Target: DUF982 domain-containing protein from an unclassified Chelativorans, possibly a single domain of it: MYNPSAKTVLHSVFTGMQIGAWSEPVLIRIGGPGGATDNVDSALEAIQVLVHQWPVHGGALHAEALAICFDVVDGNPDIEAARAAFIAAAEEADILA

Starting nanobody, numbered sequentially like the target: QVQLVESGGGLVQAGGSLRLSCAASGSFPAVSVIGWYRQAPGKERELVAAIHYTRNEIYADSVKGRFTISRDNAKNTVYLQMNSLKPEDTAVYYCNFANQLYGQYRPAPLIYWGKGTPVTVSS

Folding the sequences together gives this model.
């Protein structure tokens, strides 16, 4: 029996919880062409990226992604909507890998 | 319907301070995030600061320690206190707030934006 959630469940129990963890990582490339790829695995991680690592050319979709990711961190169960919003913002900012 | 109006912008010398206000009129929806963005000439809009209704304030690295976001006790106004201003802070400043999502419900618009208030910091 495949149990892909075992590591995620363990993290939640031990306060290393990855709040708003989504189904598939989002790959981004901070630092432009030739930069390293980073995985973003959750709404909480997405918020850190949106606030601290976002390129200077944000846009309207940045605010939407930030808001939806915060809403998920606060308990909204639609985690995949946050993932989709983060992807759209990353595309707008030209950092989606 | 919510309308957001920014005020408090203007011309200030480097090292000075300004306090921006963002007043909301109409019904105040269930709010997830209230934010300040800015757009400098020839650039795209960028995050300055945001305040989440259940969490602390967040700041762009370029303004941290100089800017403070806060809410009025009446809860219809958000402020951005800008201290130690630099010429690179010159921009039109926009407030926004975002509605909360409930499951698949998506309010329209998700984001309300103000009209902007210009800030010029001279050297």
């Amino acid at each position: 029996m495949y149990n892909p959630s075992a590591k995620t469940v363990l993290h939640s129990v031990f306060t290393g919880m990855q709040i708003g963890a989504w189904s598939e990582p989002v790959l981004i490339r901070i630092g432009g062409p030739g930069g390293a790829t980073d995985n973003v695995d959750s709404a909480l991680e997405a918020i850190q990226v949106l606030v601290h690592q976002w390129p200077v050319h944000g846009g309207a979709l940045h605010a939407e992604a930030l808001a939806i990711c915060f809403d998920v961190v606060d308990g909204n169960p639609d985690i995949e909507a946050a993932r989709a919003a983060f992807i759209a913002a990353a595309e707008e900012a030209d950092i989606l890998a | 319907q919510v309308q957001l109006v920014e005020s408090g912008g203007g011309l200030v010398q480097a090292g000075g301070s300004l306090r921006l206000s963002c007043a909301a009129s109409g019904s105040f929806p269930a709010v997830s995030v209230i934010g300040w963005y800015r757009q400098a000439p020839g650039k795209e809009r960028e995050l300055v600061a945001a305040i989440h209704y259940t969490r602390n304030e967040i700041y762009a690295d370029s303004v941290k320690g100089r800017f403070t976001i806060s809410r009025d006790n009446a809860k219809n106004t958000v402020y951005l206190q800008m201290n130690s201003l630099k010429p690179e802070d010159t921009a039109v400043y926009y407030c926004n707030f975002a509605n909360q999502l409930y499951g698949q419900y998506r309010p329209a618009p998700l984001i309300y934006w103000g009209k902007g208030t210009p800030v010029t910091v001279s050297s």

All structures and binding outcomes here were computed, not measured.

## Mutant 1: p.His52Val

With p.His52Val installed, the binder was predicted to be far inferior to the parent. Binder His52, in CDR2, had rested on target Phe70 and Asp74 and hydrogen-bonded to the latter. Valine cannot make that bond, a possible reason why no reliable pose emerged.

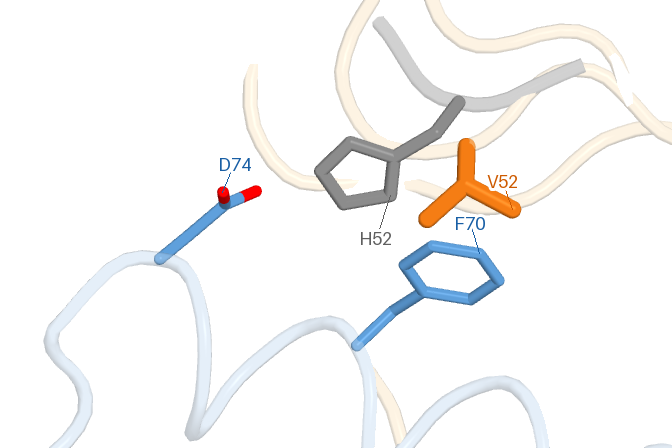
p.His52Val laid onto the parent's pose near target Phe70 and Asp74, with the old side chain gray, the new one orange and target residues blue. These views use one predicted model apiece and draw its polar contacts as dashes; only those that persist from model to model count as bonds in the text.

## Mutant 2: p.Gln100Gly

The p.Gln100Gly form was modelled as gripping the target far less tightly. Gln100, in CDR3, had only grazed target Asp71, too little contact to explain why the mutant could not be placed reliably. Glycine may have loosened the loop.

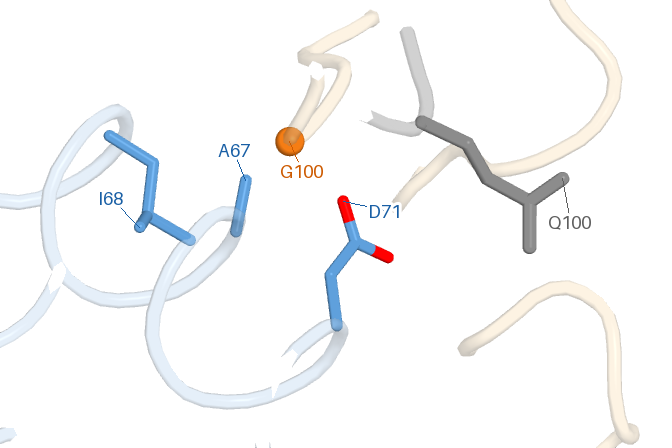
p.Gln100Gly with target Ala67, Ile68 and Asp71.

## Mutant 3: p.Tyr59Gly

p.Tyr59Gly likely disfavored complex formation, and its predicted pose was uncertain. Tyr59, in CDR2, had just brushed target Val51 and His52, so its role may have been to support the binder's own structure.

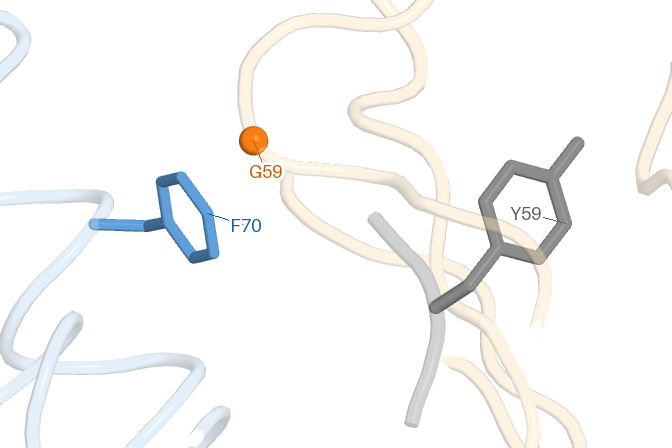
p.Tyr59Gly laid onto the parent's pose near target Phe70.

## Mutant 4: p.Tyr59Phe + p.Leu101Ser + p.Ile111Tyr

Predicted affinity after p.Tyr59Phe + p.Leu101Ser + p.Ile111Tyr: greatly reduced, with no dependable pose. Tyr59 had been marginal, but in CDR3, Leu101 had lain against target Ile68, its backbone bonded to Asp71, and Ile111 against target Glu64. Serine removed nonpolar surface and tyrosine added bulk, though no substitution could be blamed individually.

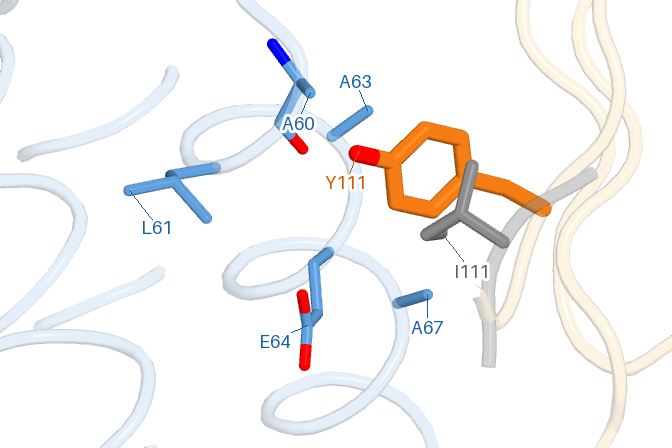
p.Ile111Tyr with target Ala60, Leu61, Ala63, Glu64 and Ala67.

## Mutant 5: p.His52Met

Relative to the parent, p.His52Met seemed to strongly disfavor the modelled complex, which had no trustworthy pose. Methionine is flexible and could in principle cover target Phe70, but like valine it cannot replace histidine's hydrogen bond to target Asp74. The position appeared to need a donor.

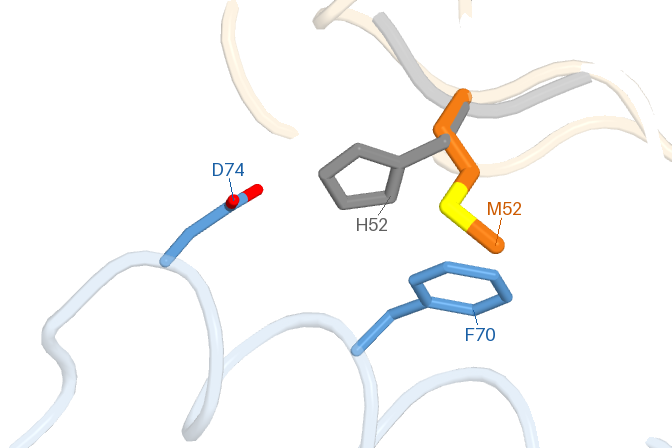
p.His52Met laid onto the parent's pose near target Phe70 and Asp74.

## Mutant 6: p.Ser32Ala

With p.Ser32Ala installed, the binder was predicted to be inferior, and its placement became unreliable. Ser32, in CDR1, had made only glancing contact with target Ala67 and Asp71, which did not account for the decline.

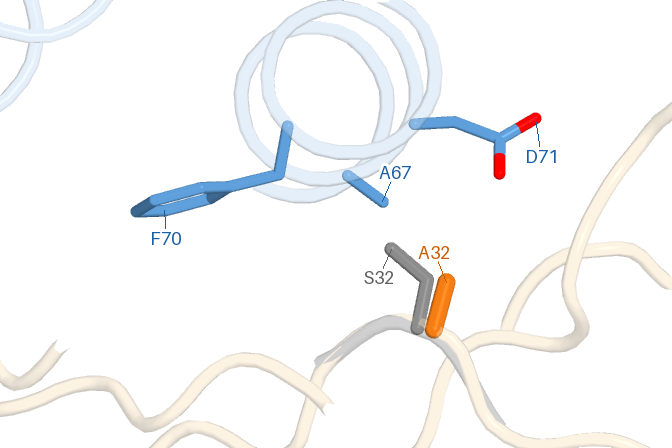
p.Ser32Ala with target Ala67, Phe70 and Asp71.

## Mutant 7: p.Ile111Val

The p.Ile111Val form was expected to grip about as tightly as the parent, which was retained. Valine kept isoleucine's contact with target Glu64 and also met Ala63. A slightly smaller branched, nonpolar side chain apparently suited this stretch of helix equally well.

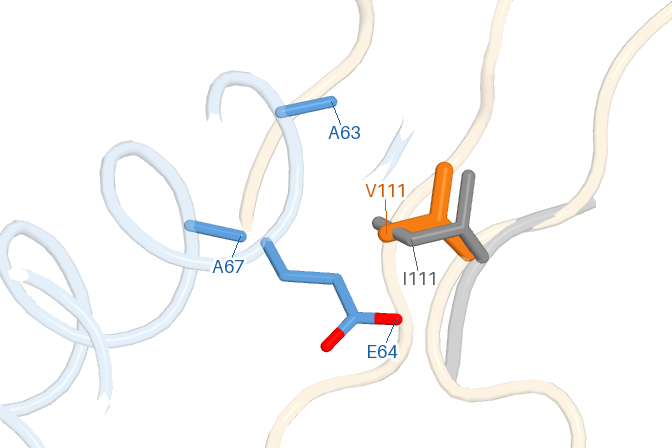
p.Ile111Val with target Ala63, Glu64 and Ala67.

## Mutant 8: p.His52Phe + p.Gln100Lys + p.Gln104Tyr

p.His52Phe + p.Gln100Lys + p.Gln104Tyr likely disfavored complex formation heavily, giving no credible predicted pose. In CDR3, Gln100 and Gln104 had merely skimmed target Asp71 and Asp78, respectively. Phenylalanine kept a ring at binder position 52 but removed the donor for target Asp74, consistent with the earlier results there, although its effect was not isolated.

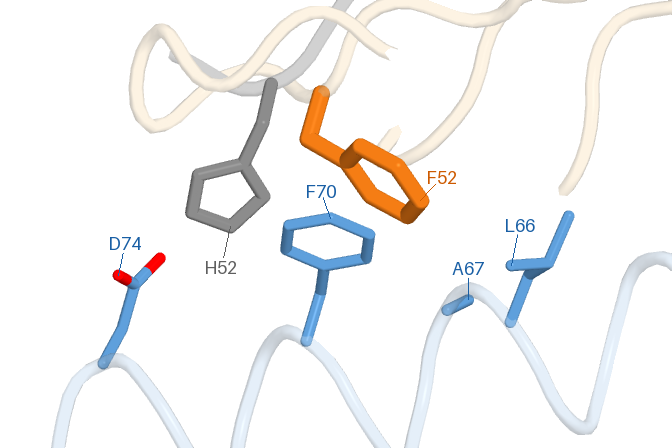
p.His52Phe with target Leu66, Ala67, Phe70 and Asp74.

## Mutant 9: p.Ile58Val

Predicted affinity after p.Ile58Val: improved, making this the new parent. Valine, in CDR2, sat against target Val51 and Phe70 just as isoleucine had. Framework Glu44 gained contact with target Val56 and a hydrogen bond to His57, and binder Arg45 formed a backbone bond with target Gly58, while Leu101 lost its bond to target Asp71. The shorter side chain may have let the framework settle against the target loop.

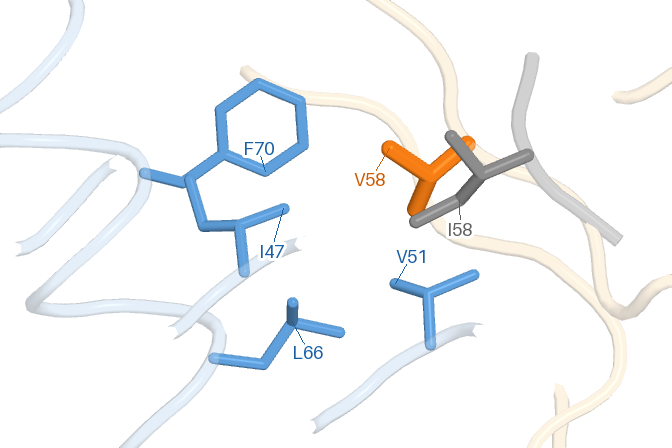
p.Ile58Val with target Ile47, Val51, Leu66 and Phe70.

## Mutant 10: p.His52Ser + p.Thr54Lys + p.Gln100Arg

Relative to the parent, p.His52Ser + p.Thr54Lys + p.Gln100Arg seemed to favor the modelled complex, and all were carried forward. Ser52 gave up histidine's bond to target Asp71 but kept the Phe70 contact and the Asp74 bond, as a small donor could. Where Thr54 had hydrogen-bonded to target Asp74, Lys54 lay against it, bonding through its own backbone and to the aspartate's backbone. Position 100 had no persistent contact before or after.

The backbone of binder Tyr53 also bonded to Asp74, and binder Leu47 replaced Glu44 at target His57. Fuller engagement of Asp74 was a plausible cause, but no single substitution could take the credit.

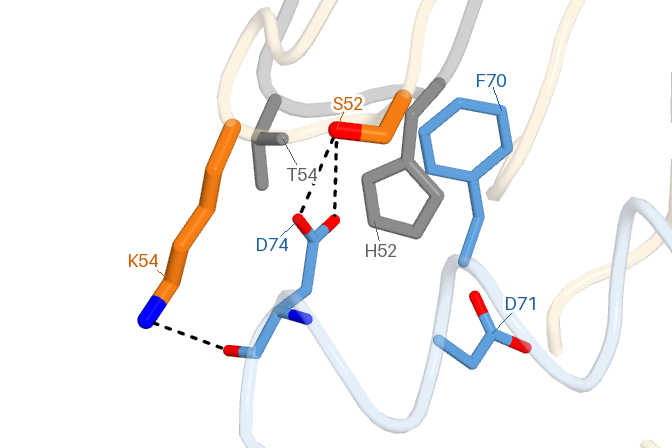
p.His52Ser + p.Thr54Lys with target Phe70, Asp71 and Asp74.

## Mutant 11: p.Ile111Asp

With p.Ile111Asp installed, the binder was predicted to be far inferior. Isoleucine had covered target Ala63 and Glu64, whereas aspartate held no lasting contact, perhaps because it was both polar and repelled by the glutamate. Binder Leu47 also let go of target His57, and Tyr102 of target Ile68.

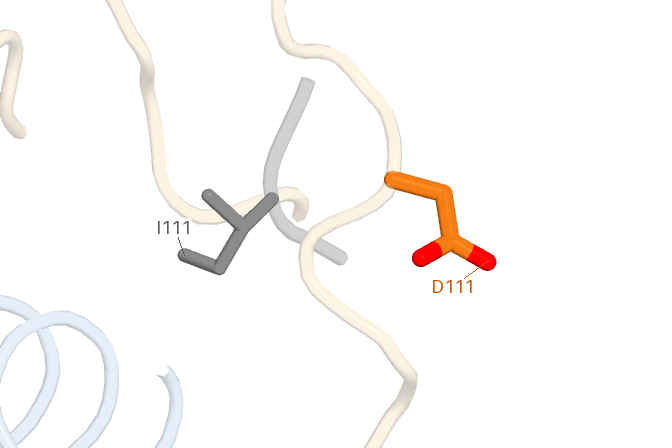
p.Ile111Asp with the parent laid onto the new pose, and no target residue near enough to draw.

## Mutant 12: p.Pro109Tyr

The p.Pro109Tyr form was modelled as gripping about as tightly as the parent and was not kept. Pro109, in CDR3, had touched target Ile68; tyrosine spread across Glu64, Ala67, Ile68 and Asp71, hydrogen-bonding to the last. Binder Arg100 gained a salt bridge to target Asp78, and Pro107 reached target Ile68 and Ala81. However, binder Tyr102 stopped packing on Ile68 and Asp71, and Arg45 lost its bond to target Gly58, so gains and losses may have cancelled.

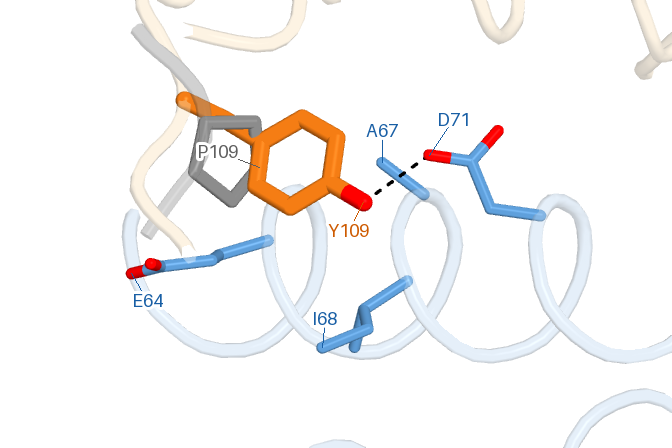
p.Pro109Tyr with target Glu64, Ala67, Ile68 and Asp71.

## Mutant 13: p.Tyr102Arg

p.Tyr102Arg likely left complex formation essentially unaffected in the prediction, and the parent stayed. Tyr102, in CDR3, had leaned on target Ile68 and Asp71 and hydrogen-bonded to the aspartate. Arginine found no stable partner despite its complementary charge, suggesting that those contacts were dispensable.

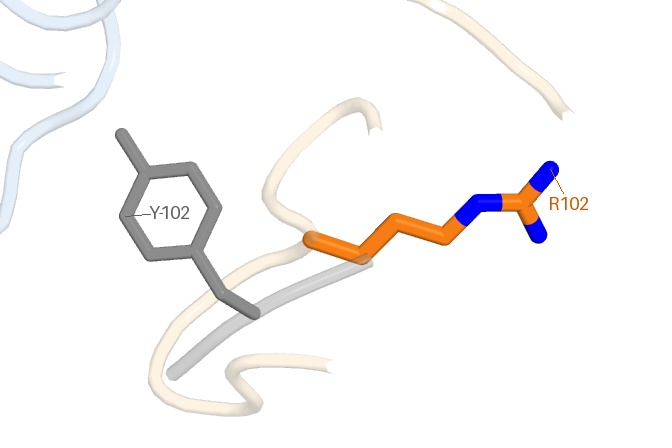
p.Tyr102Arg with the parent laid onto the new pose, and no target residue within drawing range.

## Mutant 14: p.Ser32Gly

Predicted affinity after p.Ser32Gly: improved, and the substitution was kept. Serine had grazed target Asp71, and glycine made no consistent contact. Binder Leu101 regained target Ile68 and its backbone bond to Asp71, while Tyr102 stopped packing on both. Since alanine had fared worse in an earlier parent, glycine's backbone freedom was a likelier explanation than removal of the hydroxyl.

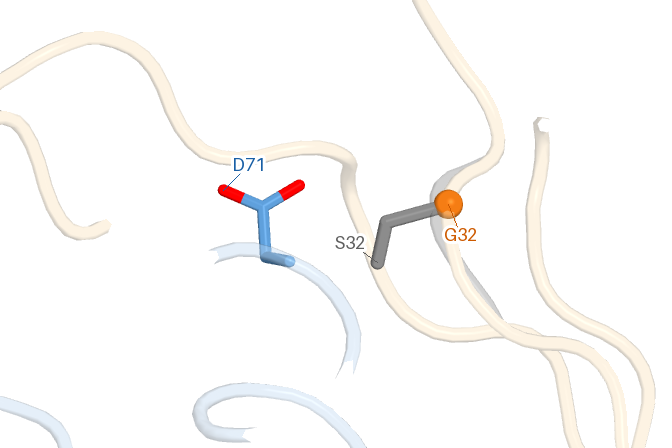
p.Ser32Gly with target Asp71.

## Mutant 15: p.Val33Ala

Relative to the parent, p.Val33Ala seemed to favor the modelled complex and was carried forward. Alanine, in CDR1, retained valine's contacts with target Ala67 and Phe70. Framework Tyr37 gained a hydrogen bond to the backbone of target Ala63, although Arg45 lost its bond to target Gly58 and Leu101 released target Ile68 and Asp71. Less bulk may have seated the helix better, but the contacts alone did not settle this.

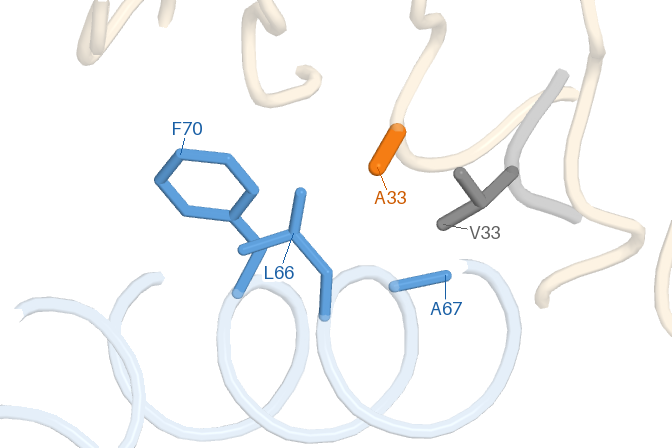
p.Val33Ala with target Leu66, Ala67 and Phe70.

## Mutant 16: p.Ile111Asn

With p.Ile111Asn installed, the binder was predicted to be far inferior. Asparagine gave up isoleucine's contact with target Ala63, stayed against Glu64, and hydrogen-bonded to it and to the Ala60 backbone. The pose shifted: the backbones of binder Gly32, Arg45 and Leu47 bonded to target Asp71, Gly58 and His57, respectively, while Tyr37 lost its bond to Ala63. Even without aspartate's charge, polar bonds apparently could not replace nonpolar packing here.

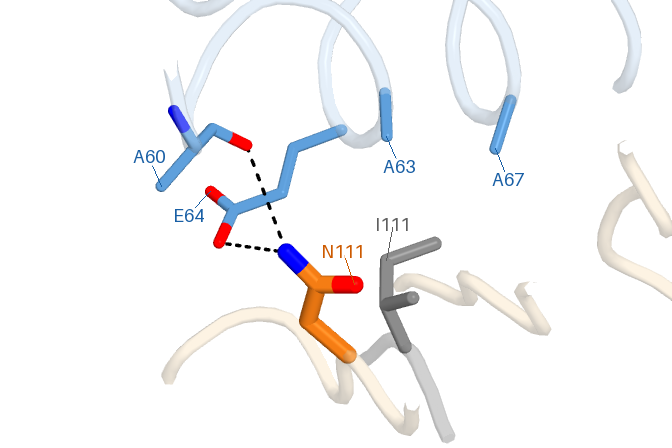
p.Ile111Asn with target Ala60, Ala63, Glu64 and Ala67.

## Final design and the target's preferences

The best design was mutant 15, carrying p.Ser32Gly + p.Val33Ala + p.His52Ser + p.Thr54Lys + p.Ile58Val + p.Gln100Arg. It was predicted to bind far better than the starting nanobody, with a confidently modelled interface.

Final sequence: QVQLVESGGGLVQAGGSLRLSCAASGSFPAVGAIGWYRQAPGKERELVAAISYKRNEVYADSVKGRFTISRDNAKNTVYLQMNSLKPEDTAVYYCNFANRLYGQYRPAPLIYWGKGTPVTVSS

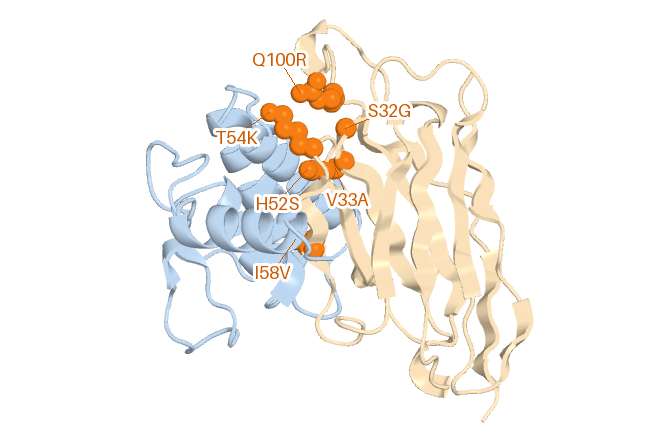
The whole final complex, with the target pale blue, the binder pale orange and side chains that differ from the start as orange spheres.

The predictions favored hydrogen-bond donors around target Asp74, supplied by binder Ser52, Asn56 and the backbones of Tyr53 and Lys54. They favored compact nonpolar side chains around target Phe70, with Ala33 also meeting Ala67 and Val58 also meeting Val51, and glycine at neighboring binder position 32. Over target Ala63 and Glu64, they favored a branched aliphatic residue at position 111, either isoleucine or valine.

The remaining contacts were never tested by substitution. Binder Tyr37 engaged target His62 and Ala63, Leu47 covered Val51, His62 and Leu66, Trp113 met Ala63, and Leu110 met Glu64 and Ile68. Binder Glu44 lay against target Val56 and His57, and binder Asp61 bonded to target His52.

The predictions argued against nonpolar residues at binder position 52, aspartate or asparagine at 111, alanine at 32, and glycine at 59 or 100, where little direct contact did not mean freedom to change. Adding contacts through position 109 or removing them at 102 made little predicted difference.